The binder covers a surface of a bacterial DUF1036 domain-containing protein where strands rich in aromatic side chains are bordered by loops carrying prolines, glycines and a few charged residues.

Target sequence: MQLHFRNSYGPRIWVAIMYYDTGCNSYGSPWATRGWWAIDYGTSAYVLNTNNRYAYFYAEAADGAVWAGPYGPIYVPQSAFSLCENIGQTGARIVGLREVYIPSDSHTVNLVP

Starting minibinder, 90 residues: QSLFERVDRAFLRNLRGKGFSLMFMPQEDESGERKPAAYVKLADDARLSPEDKARAIRFLEWLIAEFRRRDGLPESIANLEAALAAVRAQ

Modelled complex:
């Protein structure tokens, strides 16, 4: 199942995800984190191919808008990252995640106001 | 209300640098029902001050109570209880 994000909001959006990865089990959970995808208005980014119907994300826009939720939390570095156990880097921010349900072989989360 | 809206994020960040980490989200049980789940780790070389240890104990006790109230996955409750015991034993 493929997951995409589309910027239907306006200013550039940066997206980070938490996704199912059993390769991370040796670090204490089957969850990995990855960021950042920079997504300009009217464009989409392919971010994930997964066998789990549930994935999680955090997003922030250049104007300060935030898409966050109740799950995680995860640590998000300023630079690009790919981590098991959400260990993060020193000084990384802690953010809450929104859940995404992936109902079909390809799904797009449409980021709107 | 989300559990994360009630969580002290600065506290979790501080403990992460000292070898304690925690992450939680829903997971499906064997019947397909979505229930609270958690993943917690205390590193073998964790360095918790007496103050941080006391705060971690209070936080874990609160979280276990919340998971029980919300019918959280038994495996997650057991893992949280094991983490609590490990913190107490430091």
């Amino acid at each position: 199942m493929q997951l995409h994000f589309r910027n239907s909001y306006g200013p550039r959006i940066w997206v980070a995800i938490m996704y199912y990865d059993t390769g991370c089990n040796s670090y204490g959970s089957p969850w990995a984190t990855r960021g950042w995808w920079a997504i300009d208005y009217g464009t989409s980014a392919y971010v994930l191919n997964t066998n789990n119907r549930y994935a999680y994300f955090y997003a922030e826009a250049a104007d300060g808008a935030v898409w966050a939720g109740p799950y995680g939390p995860i640590y998000v570095p300023q630079s690009a990252f790919s981590l098991c156990e959400n260990i993060g880097q020193t000084g990384a921010r802690i953010v809450g995640l929104r859940e995404v349900y992936i109902p079909s072989d390809s799904h797009t989360v449409n980021l709107v106001p | 209300q989300s559990l994360f809206e009630r969580v002290d994020r600065a506290f979790l960040r501080n403990l992460r640098g000292k070898g304690f980490s925690l992450m939680f989200m829903p997971q499906e049980d064997e019947s397909g029902e979505r229930k609270p789940a958690a993943y917690v780790k205390l590193a073998d070389d964790a360095r918790l001050s007496p103050e941080d240890k006391a705060r971690a104990i209070r936080f874990l006790e609160w979280l276990i109570a919340e998971f029980r109230r919300r019918d959280g996955l038994p495996e997650s409750i057991a893992n949280l209880e094991a983490a609590l015991a490990a913190v107490r034993a430091q």

The binder's first strand lies across target Met18, Trp31 and Tyr56 and runs beside the target loop from Pro70 to Pro73. Its second strand reaches target Glu85 and Glu99. All structures and outcomes here are computed, and none has been confirmed by experiment.

## Trial 1: Position 26

Binder Pro26, in the first strand, rests against target Tyr71 and hydrogen-bonds through its backbone to target Tyr56. What does Pro26His do?

Predicted affinity is higher, and this variant becomes the running best. Histidine keeps both contacts and adds a hydrogen bond to target Glu99, a likely source of the gain, since proline has no donor to offer. The helices also shift their contacts: binder Glu5 and Arg9 meet target Pro70, while binder Phe4 and Leu12 lose packing on that loop.

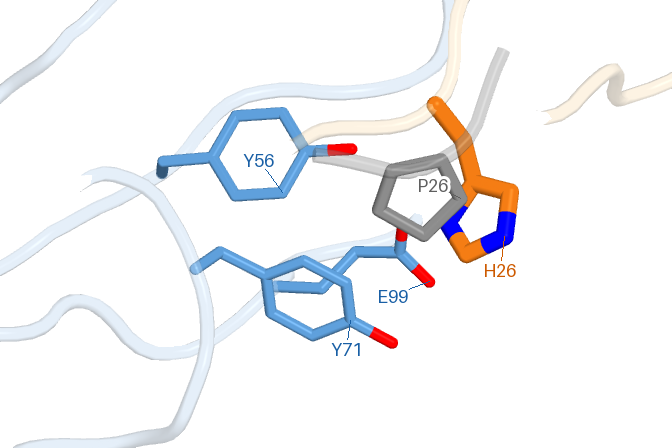
Pro26His is shown with the old side chain in gray, the new one in orange, and target Tyr56, Tyr71 and Glu99 in blue. The close-ups each come from a single predicted structure, whose polar contacts are dashed; some don't hold up in repeat predictions, and the text doesn't count them.

## Trial 2: Positions 21, 23 and 27

Binder Ser21 has no lasting contact, Met23 touches target Gly72, and binder Gln27 lies against target Tyr20 and Trp31, hydrogen-bonding to the latter. How does Ser21Ala + Met23Asp + Gln27Leu fare?

Predicted binding is much weaker, and the binder cannot be placed reliably. A charge near a nonpolar surface or the loss of glutamine's hydrogen bond could be responsible, but the edits are not separated.

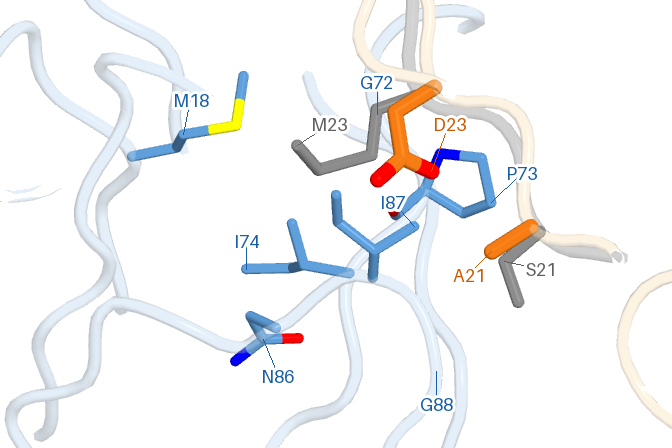
Met23Asp and Ser21Ala are overlaid on the earlier pose, near target Met18, Gly72 and Asn86.

## Trial 3: Positions 9, 28 and 34

Binder Arg9 and Glu28 hydrogen-bond to the target backbone at Pro70 and Arg53, respectively, and binder Arg34 pairs with target Glu99 beside Tyr54. What follows from Arg9Lys + Glu28Thr + Arg34Lys?

The modelled interaction gets weaker, so the edits are dropped. Binder Lys34 preserves the packing and salt bridge, but Lys9 disengages and Thr28 bonds to target Asn52 instead. Losing the bonds to the target backbone is a plausible cause.

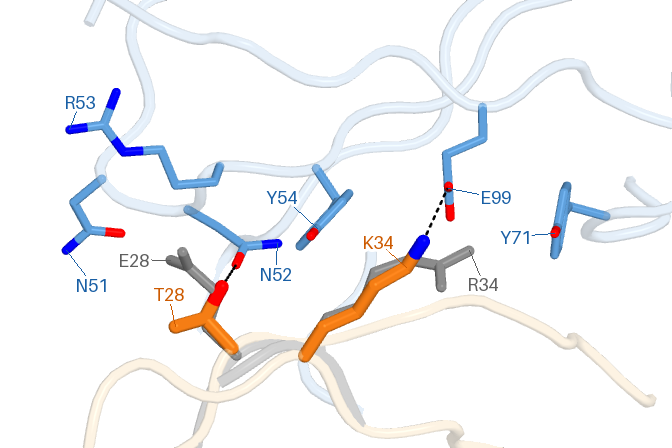
Glu28Thr and Arg34Lys appear with target Asn52, Arg53, Tyr54 and Glu99.

## Trial 4: Position 24

Binder Phe24 shares a backbone-to-backbone hydrogen bond with target Gly72. Does Phe24Met change anything?

The edit is predicted to be harmless, and the running best stands. The bond survives, probably because it does not involve the side chain, although binder Met23 slips off target Gly72.

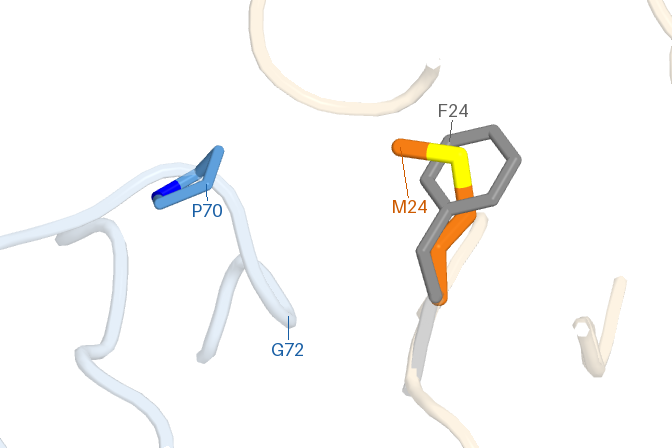
Phe24Met is drawn beside target Pro70 and Gly72.

## Trial 5: Positions 23, 24 and 25

Binder Met23 and Phe24 meet target Gly72, while binder Met25 nestles among target Met18, Trp31 and Tyr56. What comes of Met23Phe + Phe24His + Met25Gly?

Predicted affinity is far lower, with no dependable binding arrangement. Glycine would leave the hydrophobic cluster unfilled, though the other edits may also contribute.

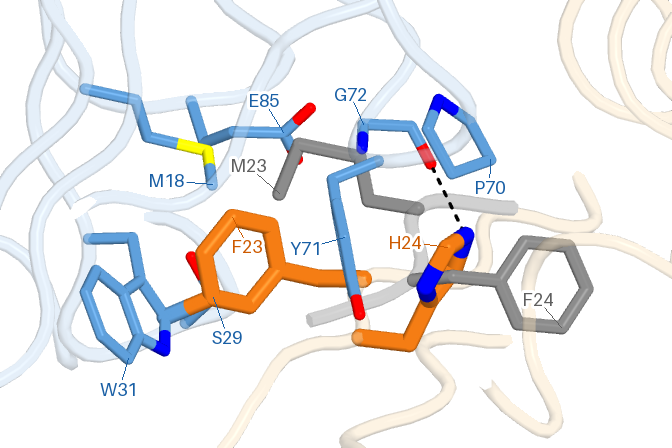
Met23Phe and Phe24His are shown with target Met18, Trp31 and Gly72.

## Trial 6: Position 27

Binder Gln27 lies against target Tyr20 and Trp31 and hydrogen-bonds to the tryptophan. What happens with Gln27Ala?

It is predicted to be very harmful. Alanine makes no sustained contact, and a new hydrogen bond from binder Arg34 to target Tyr71 does not compensate. The site seems to need glutamine's reach, and perhaps its polar tip.

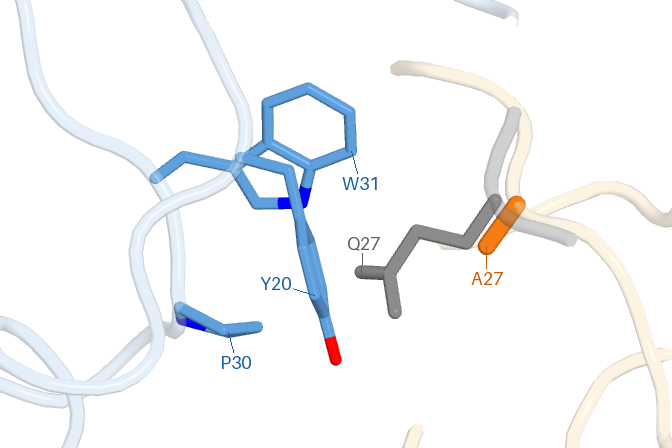
Gln27Ala appears beside target Tyr20, Pro30 and Trp31.

## Trial 7: Position 28

Binder Glu28 sits against target Arg53 and Tyr54, hydrogen-bonding to the arginine's backbone. How does Glu28Tyr compare?

The modelled interaction gets much weaker, and the binder's placement becomes uncertain. A bulky, neutral ring probably cannot reproduce the carboxylate's fit against this loop.

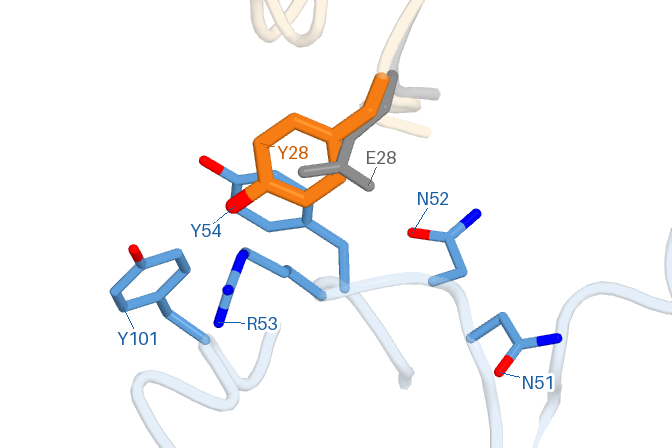
Glu28Tyr is overlaid on the earlier pose, near target Asn52, Arg53 and Tyr54.

## Trial 8: Positions 27, 34 and 75

Binder Gln27 engages target Tyr20 and Trp31, binder Arg34 engages target Tyr54 and Glu99, and binder Glu75 grazes target Asn25 and Pro30. What does Gln27Phe + Arg34Val + Glu75Lys bring?

Predicted binding is far weaker. The phenylalanine touches target Tyr20 and Asn52 but not Trp31, the valine keeps target Tyr54 without the salt bridge, and the lysine meets target Asn25. Binder Tyr39 also leaves target Pro30 and Trp31. The new packing apparently cannot replace the lost polar bonds and tryptophan contacts, though no edit can be singled out.

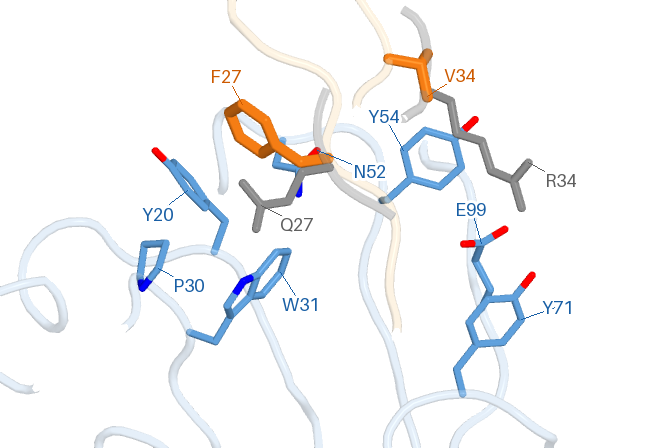
Gln27Phe and Arg34Val are drawn with target Tyr20, Trp31, Tyr54 and Glu99.

## Trial 9: Position 22

Binder Leu22, in the first strand, only brushes target Gly72 and Pro73. What is the effect of Leu22Ile?

Predicted binding is stronger, and Ile22 joins His26 in the running best. The contacts are unchanged and do not explain the gain. Isoleucine, branched close to the backbone, tends to favor strands and may steady this one.

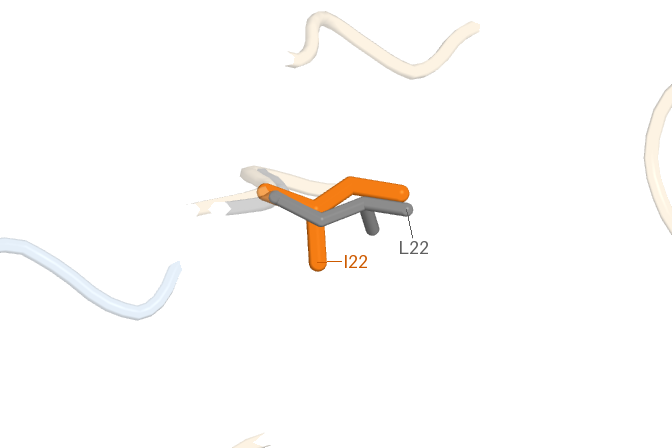
Leu22Ile is shown with no target residue close enough to draw.

## Trial 10: Positions 25, 26 and 27

Binder Met25, His26 and Gln27 together cover target Met18, Tyr20, Trp31, Tyr56, Tyr71 and Glu99. How does the design respond to Met25Gly + His26Leu + Gln27Val?

Predicted affinity is much lower, and no trustworthy pose emerges. The edits remove methionine's bulk and the groups that hydrogen-bond to target Glu99 and Trp31, and any of these losses could matter.

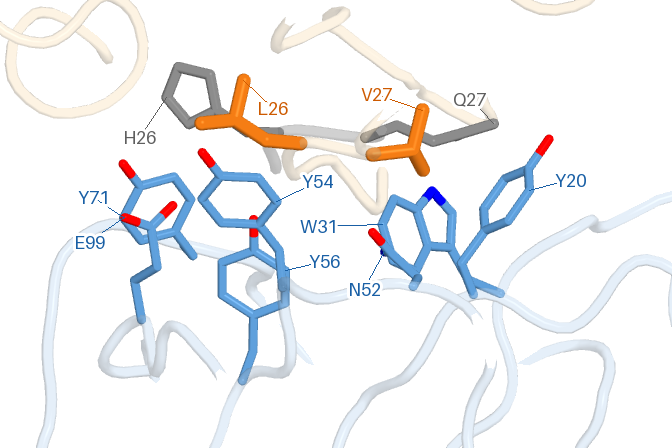
His26Leu and Gln27Val appear with target Tyr20, Trp31, Tyr71 and Glu99.

## Trial 11: Position 41

Binder Lys41, in the second strand, forms a salt bridge with target Glu85. Where does Lys41Leu lead?

Predicted affinity is about the same, and lysine stays. Leucine rests against target Glu85 and Ile87, so either nonpolar contact offsets the lost charge pair or that pair contributes little.

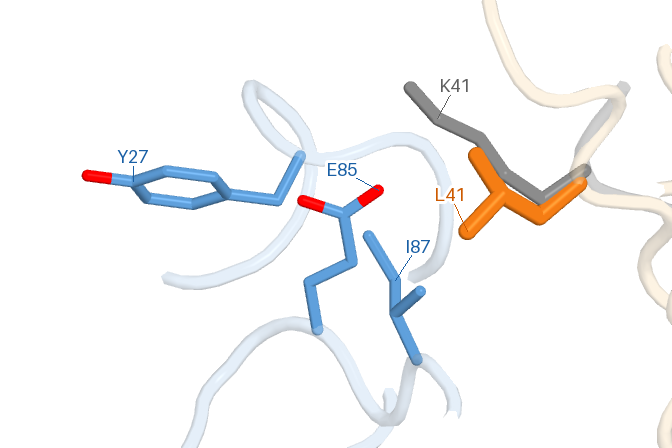
Lys41Leu is drawn with target Tyr27, Glu85 and Ile87.

## Trial 12: Position 25

Binder Met25 tucks against target Met18, Trp31 and Tyr56. What does Met25Gly do alone?

The modelled interaction gets far weaker, leaving the binder without a convincing position. Methionine's flexible, nonpolar chain likely fills the space among these residues, whereas glycine empties it and may loosen the strand. This edit could by itself account for trials 5 and 10.

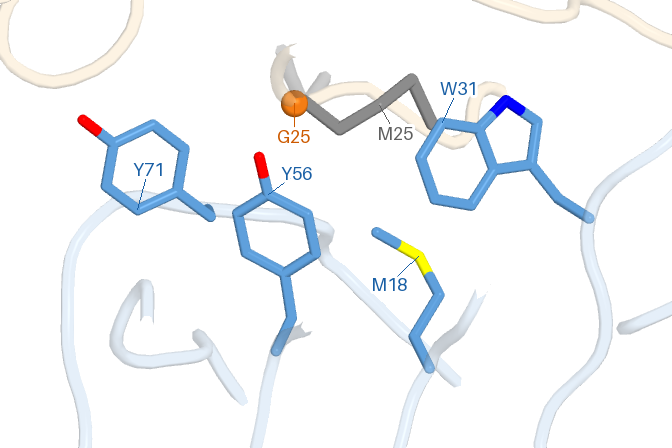
Met25Gly is shown among target Met18, Trp31, Tyr56 and Tyr71.

## Trial 13: Position 5

Binder Glu5, in the first helix, leans on target Pro70. How does Glu5Met turn out?

Predicted binding is essentially unchanged, and the edit is not kept. Methionine makes no regular contact, suggesting that this peripheral touch matters little.

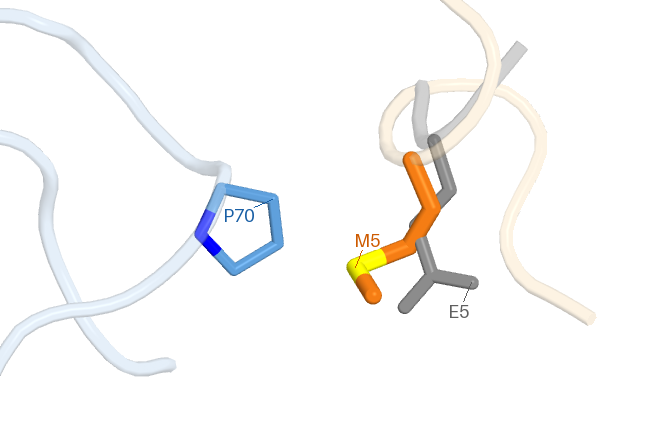
Glu5Met appears near target Pro70.

## Trial 14: Position 28

In the running best, binder Glu28 has a salt bridge to target Arg53, along with its hydrogen bond and packing there. What results from Glu28Arg?

The edit is predicted to be highly harmful, and the complex cannot be modelled with confidence. Repulsion from target Arg53 is plausible, but neutral tyrosine also does badly, so losing glutamate's particular fit may be the common cause.

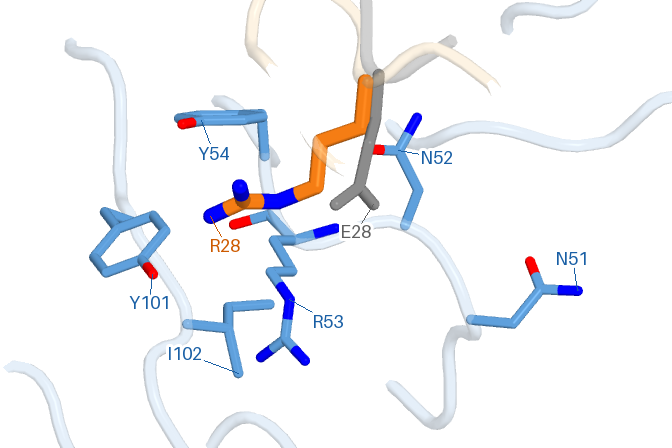
Glu28Arg is overlaid on the earlier pose, beside target Asn52, Arg53 and Tyr54.

## Trial 15: Positions 16, 24 and 73

Binder Arg16, in the second helix, touches target Tyr75 and Ile94. Binder Phe24 bonds to target Gly72, and binder Leu73, in a loop, has no stable contact. What does Arg16Tyr + Phe24Met + Leu73Pro do?

The combination is predicted to be helpful, and all three edits enter the running best. Binder Tyr16 keeps arginine's partners, adds target Ile87 and Gly88, and hydrogen-bonds to the glycine's backbone. Binder Met24 adds packing against target Gly72, while binder Pro73 stays unengaged. Binder Arg13, Ser21 and Met23 gain contacts with target Ile94, Asn86 and Met18, respectively. Broader coverage may explain the gain, but no single edit can take the credit.

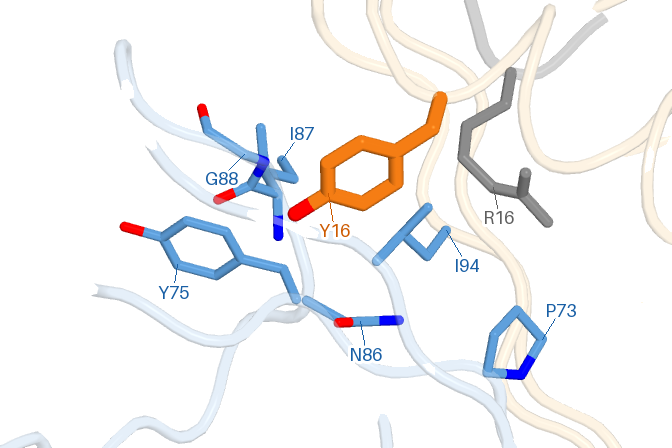
Arg16Tyr is drawn with target Tyr75, Ile87, Gly88 and Ile94.

## Trial 16: Position 79

Binder Asn79, in the fourth helix, hydrogen-bonds to the backbone of target Gly28. How does Asn79Glu fare?

Predicted affinity is lower, so asparagine stays. The bond disappears, probably because glutamate cannot donate a hydrogen bond to a backbone carbonyl as an amide can. Contacts shift elsewhere too, including loss of the salt bridge between binder Glu28 and target Arg53.

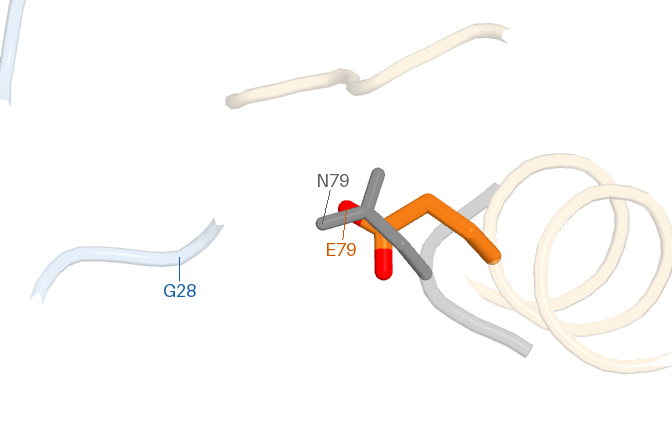
Asn79Glu is shown next to target Gly28.

## Trial 17: Position 24

Binder Met24 lies against target Gly72, their backbones hydrogen-bonded. What happens with Met24Pro?

Predicted binding is much weaker, and the binder has no well-defined placement. Phenylalanine and methionine both serve here, so the likely problem is the backbone: proline lacks an amide hydrogen and distorts strands.

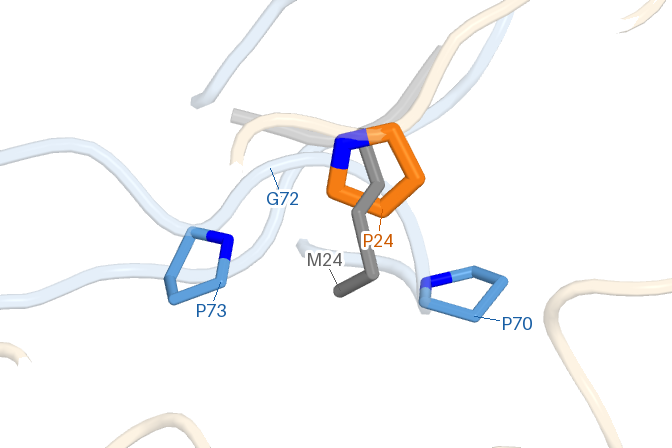
Met24Pro appears with target Pro70, Gly72 and Pro73.

## Trial 18: Position 16

Binder Tyr16 spans target Tyr75, Ile87, Gly88 and Ile94. What follows from Tyr16Thr?

The modelled interaction holds about level, and the running best keeps tyrosine. Threonine merely skims target Ile94, and some contacts elsewhere vanish. The contacts do not explain this tolerance, which cautions against crediting tyrosine for trial 15.

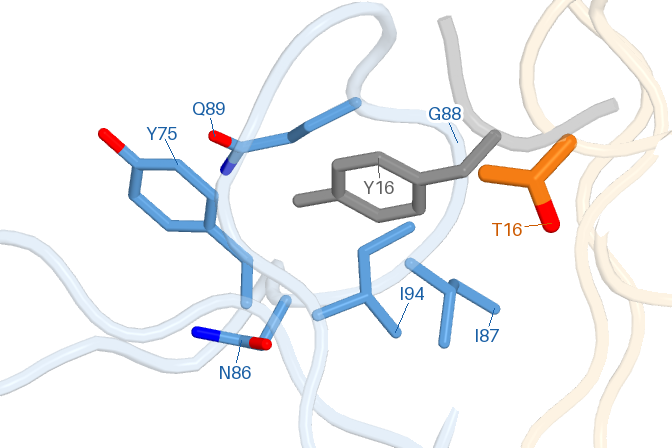
Tyr16Thr is drawn beside target Tyr75, Ile87, Gly88 and Ile94.

## Trial 19: Position 12

Binder Leu12, in the second helix, scarcely reaches target Pro73. What does Leu12Val change?

It is predicted to be harmless but is not carried forward. Valine settles against target Pro73, a small contact that seems to add little.

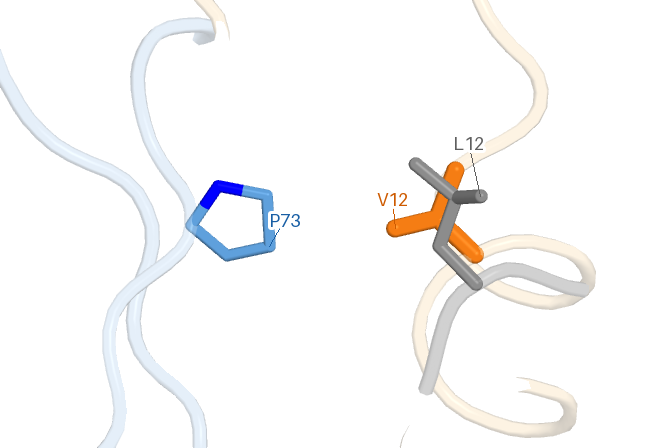
Leu12Val is shown near target Pro73.

## The overall best design

The best design carries Arg16Tyr + Leu22Ile + Phe24Met + Pro26His + Leu73Pro. Its predicted affinity is far higher than that of the starting design, and its interface is modelled with confidence.

Final sequence: QSLFERVDRAFLRNLYGKGFSIMMMHQEDESGERKPAAYVKLADDARLSPEDKARAIRFLEWLIAEFRRRDGPPESIANLEAALAAVRAQ

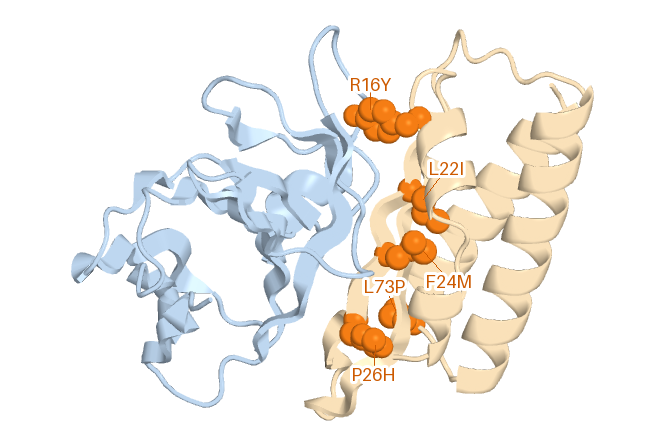
The whole final complex shows the target in pale blue and the binder in pale orange, with side chains that differ from the start as orange spheres.

## What this target wants

The predictions favor an interface built on the binder's first strand. Position 24 needs a backbone that can hydrogen-bond to target Gly72, and position 25 a hydrophobic side chain such as methionine against target Met18, Trp31 and Tyr56. Histidine is favored at binder position 26 to reach target Glu99, glutamine at 27 to meet target Tyr20 and Trp31, and glutamate at 28 to engage target Arg53.

Around this core, the predictions prefer isoleucine to leucine at binder position 22, and asparagine to glutamate at 79. A positive side chain at binder position 34 maintains the salt bridge to target Glu99, though its value is never tested alone. Binder positions 5, 12, 16 and 41 each tolerate the single edit tried there.

The binder edits to avoid, according to the predictions, are proline at 24, glycine at 25, trimming glutamine to alanine at 27, and a bulky aromatic or positive side chain at 28.